Nanobody design against a DUF2442 domain-containing protein

The target is a DUF2442 domain-containing protein from Bacillota: MTLFQKVNLIKQVKSVTPLDDYELLLEFNTGEKRIFDVKPLLDKPVFQPLRNKELFKKVHIVFDYTIAWNDDIDMCPDNLYLQSVPVNC

The starting nanobody, numbered sequentially along its chain, is: QVQLVESGGGLVQTGDSLRLSCAASGRTISTRNMGWFRQAPGKERELVAAIRRSLDLTYYADFAKGRFTISRDNAKNMLYLRMSSLKPEDTAVYYCAAKGKGGGFFPNYPYDYWGQGTQVTVSS

Co-folded model of the target and the binder:
């Protein structure tokens, strides 16, 4: 396993909670909690179905490290971390 | 229409603690994403802390981490900023701010409503 592979595996999403306003509360394997804003993505064709809040709420962990809503809509784990903001509970 | 009024500022010494309060009209605190900002003379206004309208999820600027705490009391419709270990560089006018309806949590997005500010001065 290369150093790049080890670094990429460090930022694994271990839980996801859909919030109001198309935001997600993420918990990473490091224990860090962050908020990710899906709203800017809703203008992109692949993500437009998430405007249906019933589908948005079906977000779940896949592959033990990232999130998906269905077979067609998922996220890159690096984008989840880099484009989120840290929060305290 | 949202109205915000800050209080609790004053002259304190290095190392002191101070709690700022923000009184809000209507149900602003429980229904809107809120923040505290500050502006020192000759500097641009900067975020201090933000709190999400639901859950106790908070964000802090680097200079505030470990020293400042944002909190709210929904029953009193009040927002607070407790500041501890104050330094002269914390001298500024502190502003309470609220997002408009539908405004998201992210603190780099615009806040729509602002109080008039309360002065905090930290002497050596």
């Amino acid at each position: 396993m290369t150093l790049f592979q080890k670094v990429n595996l460090i930022k694994q999403v271990k839980s996801v909670t859909p919030l109001d306003d198309y935001e997600l509360l993420l918990e990473f394997n490091t224990g860090e909690k962050r908020i990710f804003d899906v709203k800017p993505l809703l203008d992109k064709p692949v993500f437009q179905p998430l405007r249906n809040k019933e589908l948005f709420k079906k977000v779940h962990i896949v592959f033990d490290y990232t999130i998906a809503w269905n077979d067609d809509i998922d996220m890159c784990p690096d984008n989840l971390y880099l484009q989120s903001v840290p929060v305290n509970c | 229409q949202v109205q915000l009024v800050e209080s609790g500022g004053g002259l304190v010494q290095t190392g002191d603690s101070l709690r700022l309060s923000c009184a809000a009209s209507g149900r602003t605190i429980s229904t809107r994403n809120m923040g505290w900002f500050r502006q020192a003379p000759g500097k641009e206004r900067e975020l201090v802390a933000a709190i999400r309208r639901s859950l106790d999820l908070t964000y802090y600027a680097d200079f505030a981490k470990g020293r400042f705490t944002i909190s709210r009391d929904n029953a009193k419709n009040m927002l607070y900023l407790r500041m501890s270990s104050l330094k002269p560089e914390d001298t500024a006018v502190y502003y309470c701010a609220a997002k408009g309806k539908g405004g998201g949590f992210f603190p780099n997005y615009p806040y729509d409503y602002w109080g008039q500010g309360t002065q905090v001065t930290v002497s050596s």

All structures and effects on binding described here are computed predictions, not measurements.

1. The first candidate makes the swap Y59→M in the binder's CDR2, where the tyrosine lies against target V85 and P86. It scores above the starting design and becomes the running best. Methionine keeps only the V85 contact. Elsewhere, binder F106 reaches target E23 and binder Y109 reaches target K39, while a few contacts lapse, including the salt bridge from binder R52 to target D20. A flexible nonpolar chain may fit beside the valine more easily than a rigid ring.

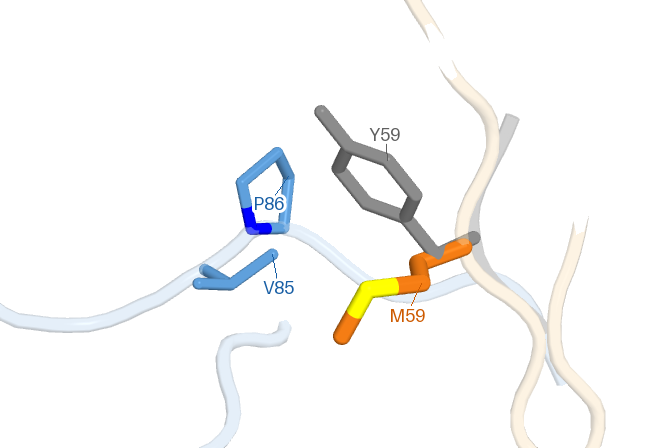
Y59→M beside target V85 and P86, with the old side chain gray, the new one orange and target residues blue. In every panel, a dashed line is a polar contact in that particular model; only those that persist from model to model count as bonds in the text.

2. In CDR3, F105→L replaces a residue that rests on target I35 and V87 and hydrogen-bonds to target E23 through its backbone. The candidate scores far below the running best, and no reliable binding arrangement is predicted. Leucine is also hydrophobic, so the position seems to need the reach or flat face of the ring.

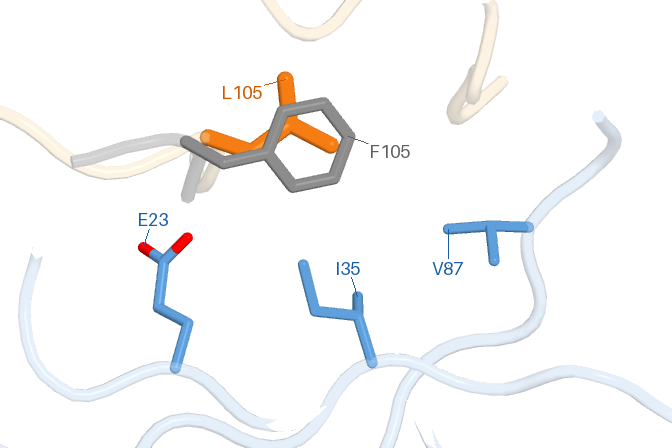
F105→L, overlaid on the earlier design's pose, with target E23, I35 and V87.

3. Two CDR3 swaps come together, G103→P and Y109→W. The glycine only grazes target D21, whereas the tyrosine hydrogen-bonds to target D37 and lies against D37 and K39. The pair scores far below the running best and leaves the binder's placement uncertain. Proline restricts the backbone, and tryptophan adds bulk while removing the hydroxyl; either could be responsible.

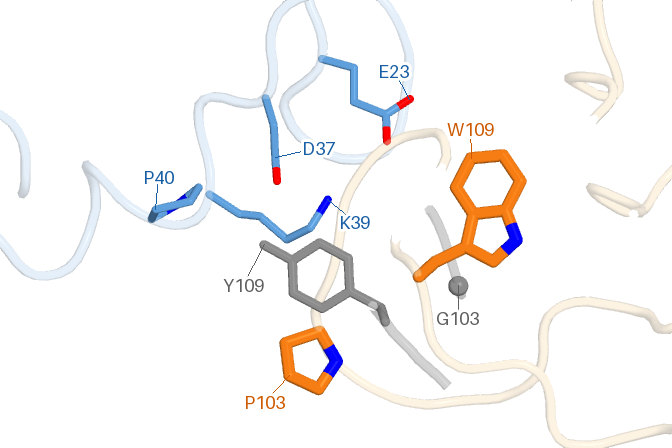
Y109→W and G103→P, superimposed on the earlier pose, with target E23, D37, K39 and P40.

4. G103→H changes only the glycine at the fringe of target D21. The result is a score below the running best. Histidine makes no more of that contact than glycine did, and although binder L57 gains target I35, binder F105 loses target V87. A side chain here may disturb the loop while offering little in return.

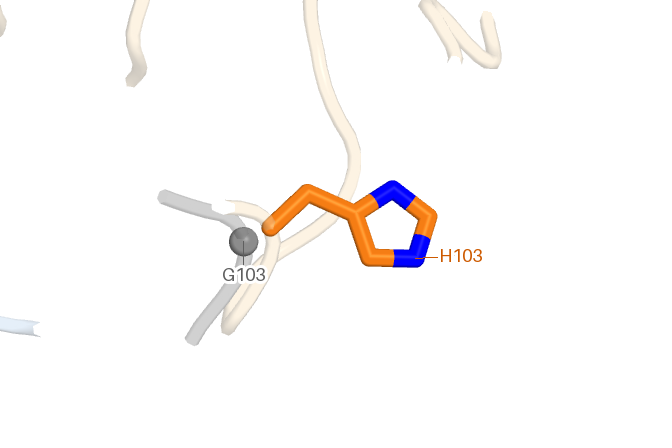
G103→H, with no target residue near enough to be drawn.

5. This candidate combines L57→I in CDR2 with Y109→S in CDR3. The leucine touches target V87 and C89, and the tyrosine meets target D37 and K39. It scores far below the running best, with no dependable model of the complex. Serine's hydroxyl probably cannot reach as far as tyrosine's, but this pair alone cannot apportion the loss.

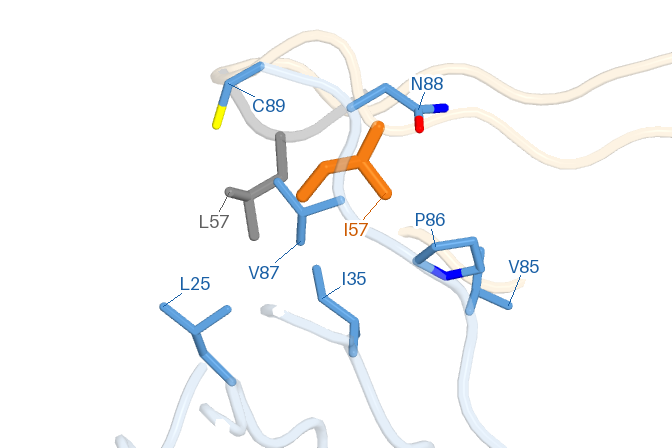
L57→I among target L25, I35, V85, P86, V87, N88 and C89.

6. Next, L57→I is made alone, again replacing the leucine against target V87 and C89. This candidate scores below the running best. Isoleucine holds V87 but gives up C89, and binder F105 also loses V87, suggesting that branching nearer the backbone fits these neighbors less well. The milder decline implicates Y109→S in the previous candidate's larger one.

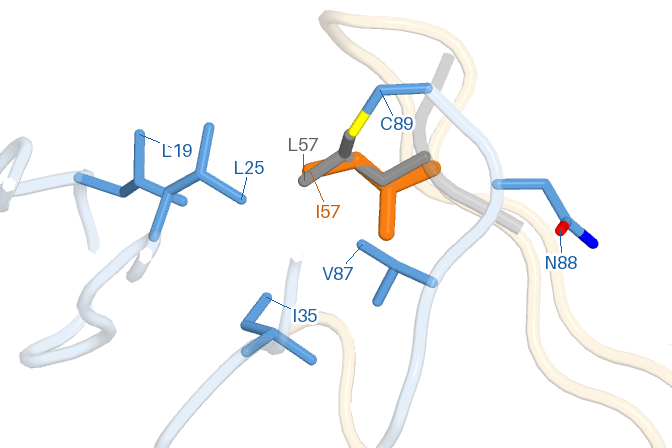
L57→I with target L19, L25, I35, V87, N88 and C89.

7. R53→G removes a CDR2 arginine that lies against target D20 and forms salt bridges with D20 and D21. The score falls far below the running best. Glycine has no lasting contact, and neighboring binder R52 loses its hydrogen bond to the target's D20 backbone and its salt bridge to E23. New hydrogen bonds from binder T58 to target N88 do not compensate. Lost charge or a looser loop could each explain the fall.

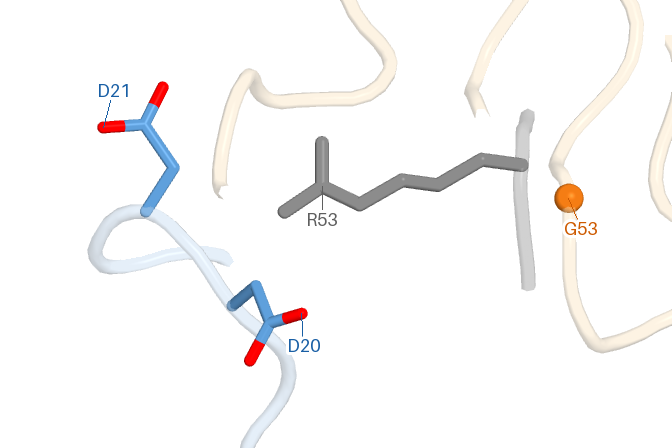
R53→G next to target D20 and D21.

8. R53→Q puts a neutral polar residue in place of the same arginine, the partner of target D20 and D21. The candidate scores about level with the running best and is not kept. Glutamine makes no persistent target contact either, but the rest of the interface stays intact. These salt bridges therefore look dispensable, and glycine's cost more likely came from unsettling the loop that holds binder R52.

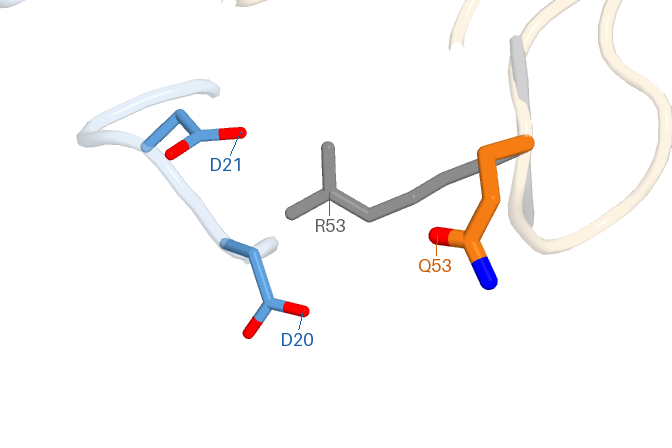
R53→Q next to target D20 and D21.

9. L57→I is now paired with F106→M in CDR3. The leucine contacts target V87 and C89, while the phenylalanine spreads across target E23, I35, F36, D37 and V85. Together they score far above the running best, and both are carried forward. I57 sits on target I35 and V87, and M106 touches only D37 and V85. At target D20, binder R52 regains its salt bridge and binder S54 adds a hydrogen bond, though binder R53 lets go of target D21 and binder F105 of target V87. Since L57→I alone was unfavorable, the gain appears to need methionine, which is untested by itself. Removing the ring may let CDR2 settle more closely.

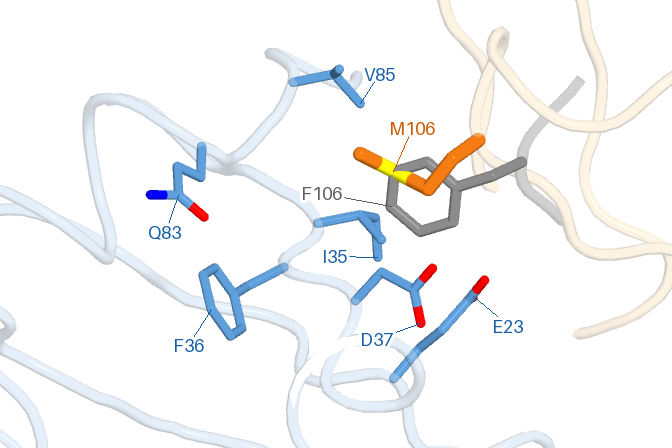
F106→M with target E23, I35, F36, D37, Q83 and V85.

10. S54→G and F105→G remove two binder side chains: the serine that hydrogen-bonds to target D20 and the ring on target I35. This candidate scores far below the new running best, and the prediction finds no convincing docking. Losing the ring may be enough, given the result with leucine, but the serine's share cannot be separated.

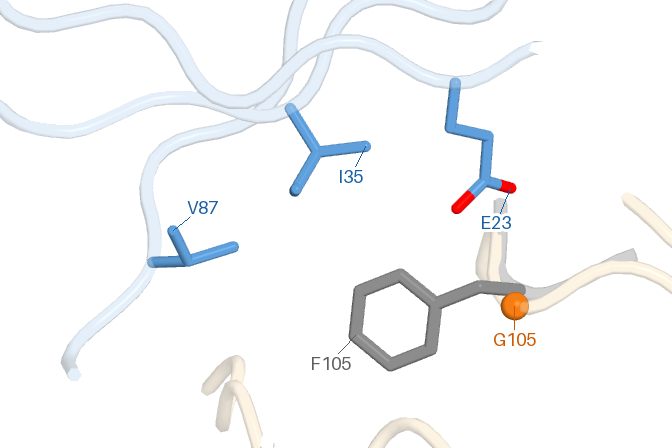
F105→G, placed on the earlier design's pose, with target E23, I35 and V87.

11. R52→T shortens a CDR2 arginine that lies on target L19, hydrogen-bonds to the backbone of D20 and forms salt bridges with D20 and E23. It scores below the running best. Threonine keeps no stable contact, binder S54 loses target D20, and binder I57 and M106 shift toward target L25 and E23, respectively. A short neutral side chain presumably cannot tie this acidic patch together.

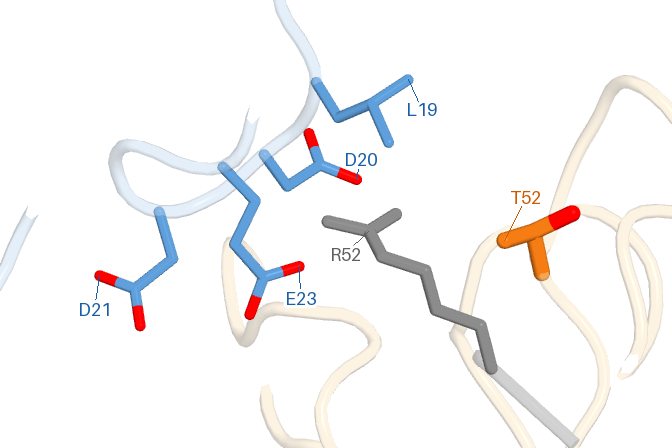
R52→T facing target L19, D20, D21 and E23.

12. R52→K keeps the positive charge at the position that engages target L19, D20 and E23. The candidate scores far below the running best. Lysine retains L19 and E23 but pairs with target D21 instead of D20, and binder S54 again loses its hydrogen bond. Arginine's guanidinium group can donate hydrogen bonds in several directions, which probably matters more than charge alone. The contacts do not explain why lysine fares worse than threonine.

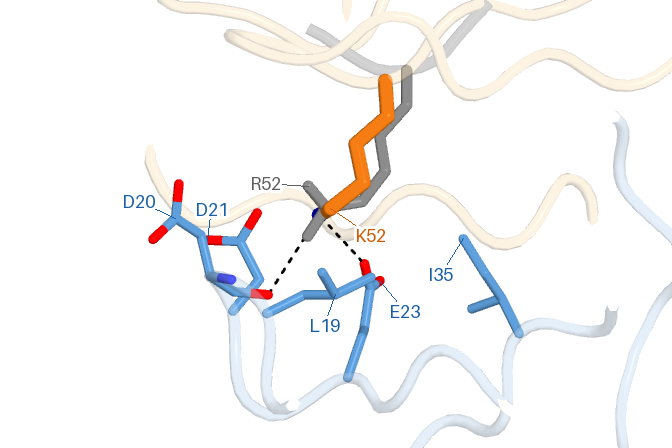
R52→K with target L19, D20, D21, E23 and I35.

13. T58→Q alters a CDR2 residue whose backbone hydrogen-bonds to the backbone of target N88. The score is essentially unchanged, and threonine stays. Glutamine preserves the bond, although binder F105 slips off target I35. A contact between main chains can plausibly survive a change of side chain.

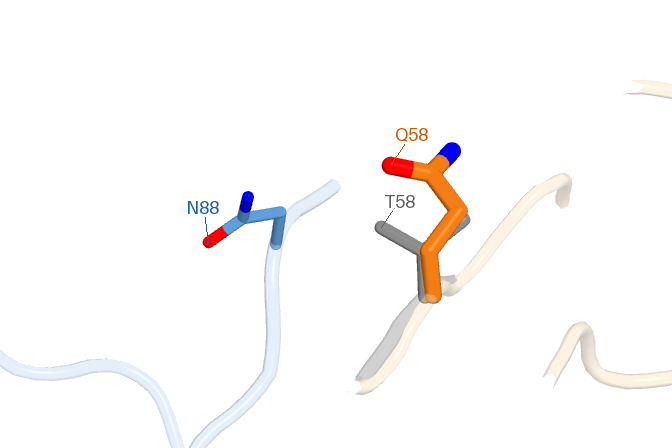
T58→Q beside target N88.

14. With F105→P, the CDR3 ring on target I35 gives way to proline. The candidate scores far below the running best and has no trustworthy bound position. Proline lacks the aromatic surface and also constrains the loop, adding to the evidence that smaller residues suit this position poorly.

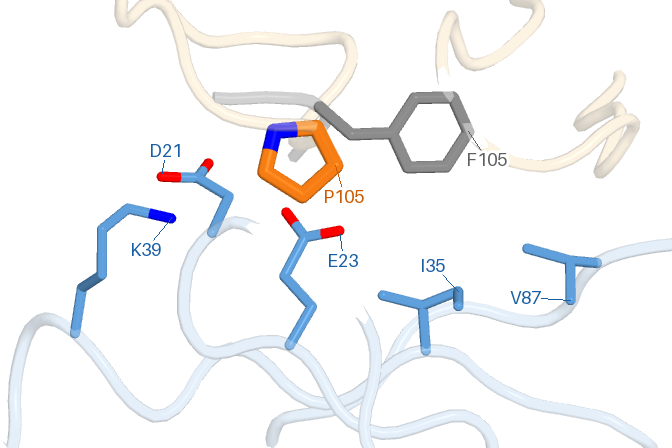
F105→P, overlaid on the earlier pose, with target D21, E23, I35, K39 and V87.

15. Y109→E exchanges the CDR3 tyrosine that hydrogen-bonds to target D37 for an acid. This scores below the running best. Glutamate finds no regular partner, even with target K39 nearby, and binder F105 regains target V87. A carboxylate cannot normally donate the lost hydrogen bond and may be repelled by D37.

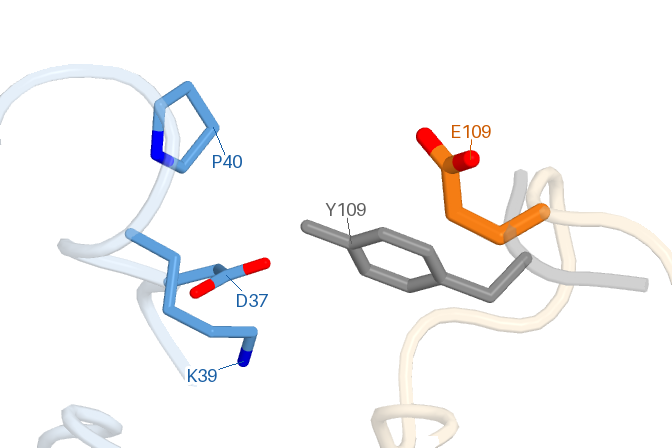
Y109→E near target D37, K39 and P40.

16. L55→I changes a CDR2 leucine that only brushes target L19. The candidate scores on a par with the running best and is not adopted. Isoleucine's contact is just as slight, so the position probably lies too far out for the difference in shape to matter.

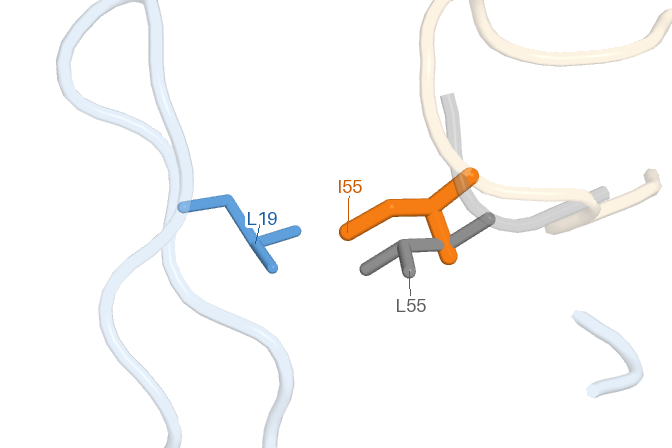
L55→I beside target L19.

17. Y109→G removes the whole side chain that bonds to target D37. Its score lands far below the running best, and the complex can no longer be modelled with confidence. Because glutamate cost less while also losing the bond, a sizeable side chain here may additionally support the shape of CDR3.

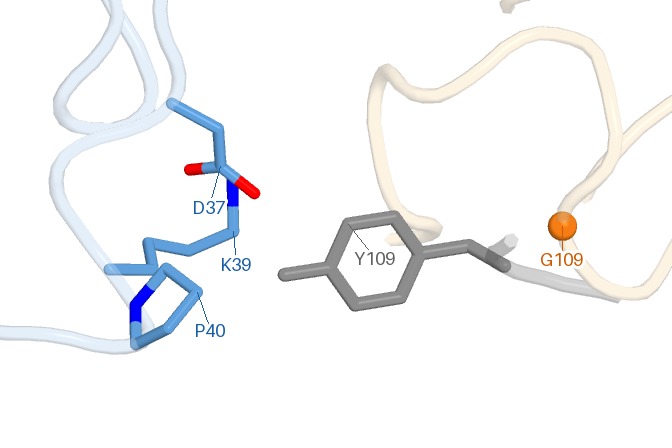
Y109→G, superimposed on the earlier pose, with target D37, K39 and P40.

18. T58→I in CDR2 is combined with G104→V in CDR3. The threonine makes the backbone bond to target N88, and the glycine lightly touches target D21. The pair scores far below the running best, without a well-defined pose. Position 58 accepted glutamine, so valine crowding the glycine-rich loop is the likelier cause, though neither swap is tested alone.

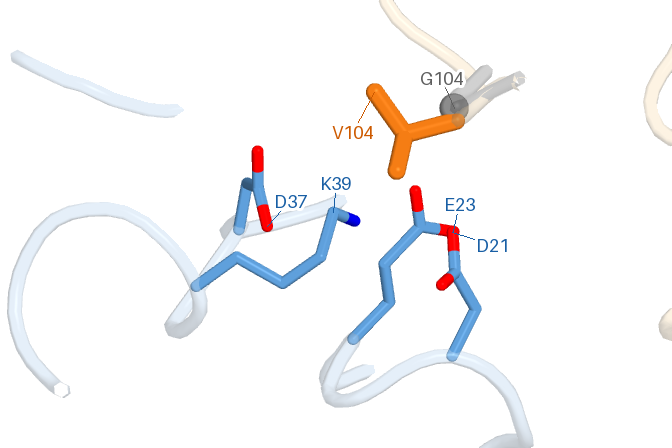
G104→V, placed on the earlier pose, with target D21, E23, D37 and K39.

The best design overall is candidate 9, which carries L57→I, Y59→M and F106→M and scores far above the starting nanobody in predicted binding: QVQLVESGGGLVQTGDSLRLSCAASGRTISTRNMGWFRQAPGKERELVAAIRRSLDITMYADFAKGRFTISRDNAKNMLYLRMSSLKPEDTAVYYCAAKGKGGGFMPNYPYDYWGQGTQVTVSS

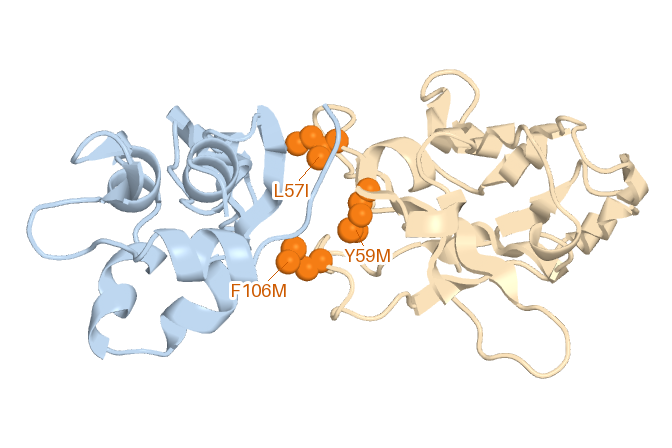
The final complex, with the target pale blue, the binder pale orange and the side chains that differ from the start as orange spheres.

The predictions favor a binder that engages both the target's acidic patch and the hydrophobic surface beside it. At target D20 and E23, they favor arginine at binder position 52 over lysine or threonine, with binder S54 adding a hydrogen bond. Position 53 accepts glutamine as well as arginine, but glycine is disfavored.

Target I35, V85 and V87 call for nonpolar side chains of particular shapes: phenylalanine at binder position 105, methionine at 59, and isoleucine at 57 when paired with methionine at 106. Binder P107 also rests on V85. Target D37 is best met by tyrosine at binder position 109, while target N88 pairs with the backbone at position 58. The conservative swaps at 55 and 58 make little difference.

The predictions argue against shrinking binder F105, putting an acid or a very small residue at 109, and adding side chains to the CDR3 glycines, although the evidence at 104 comes only from a paired swap. They also favor fit over breadth of contact, since both methionines in the best design touch less of the target than the aromatic residues they replace.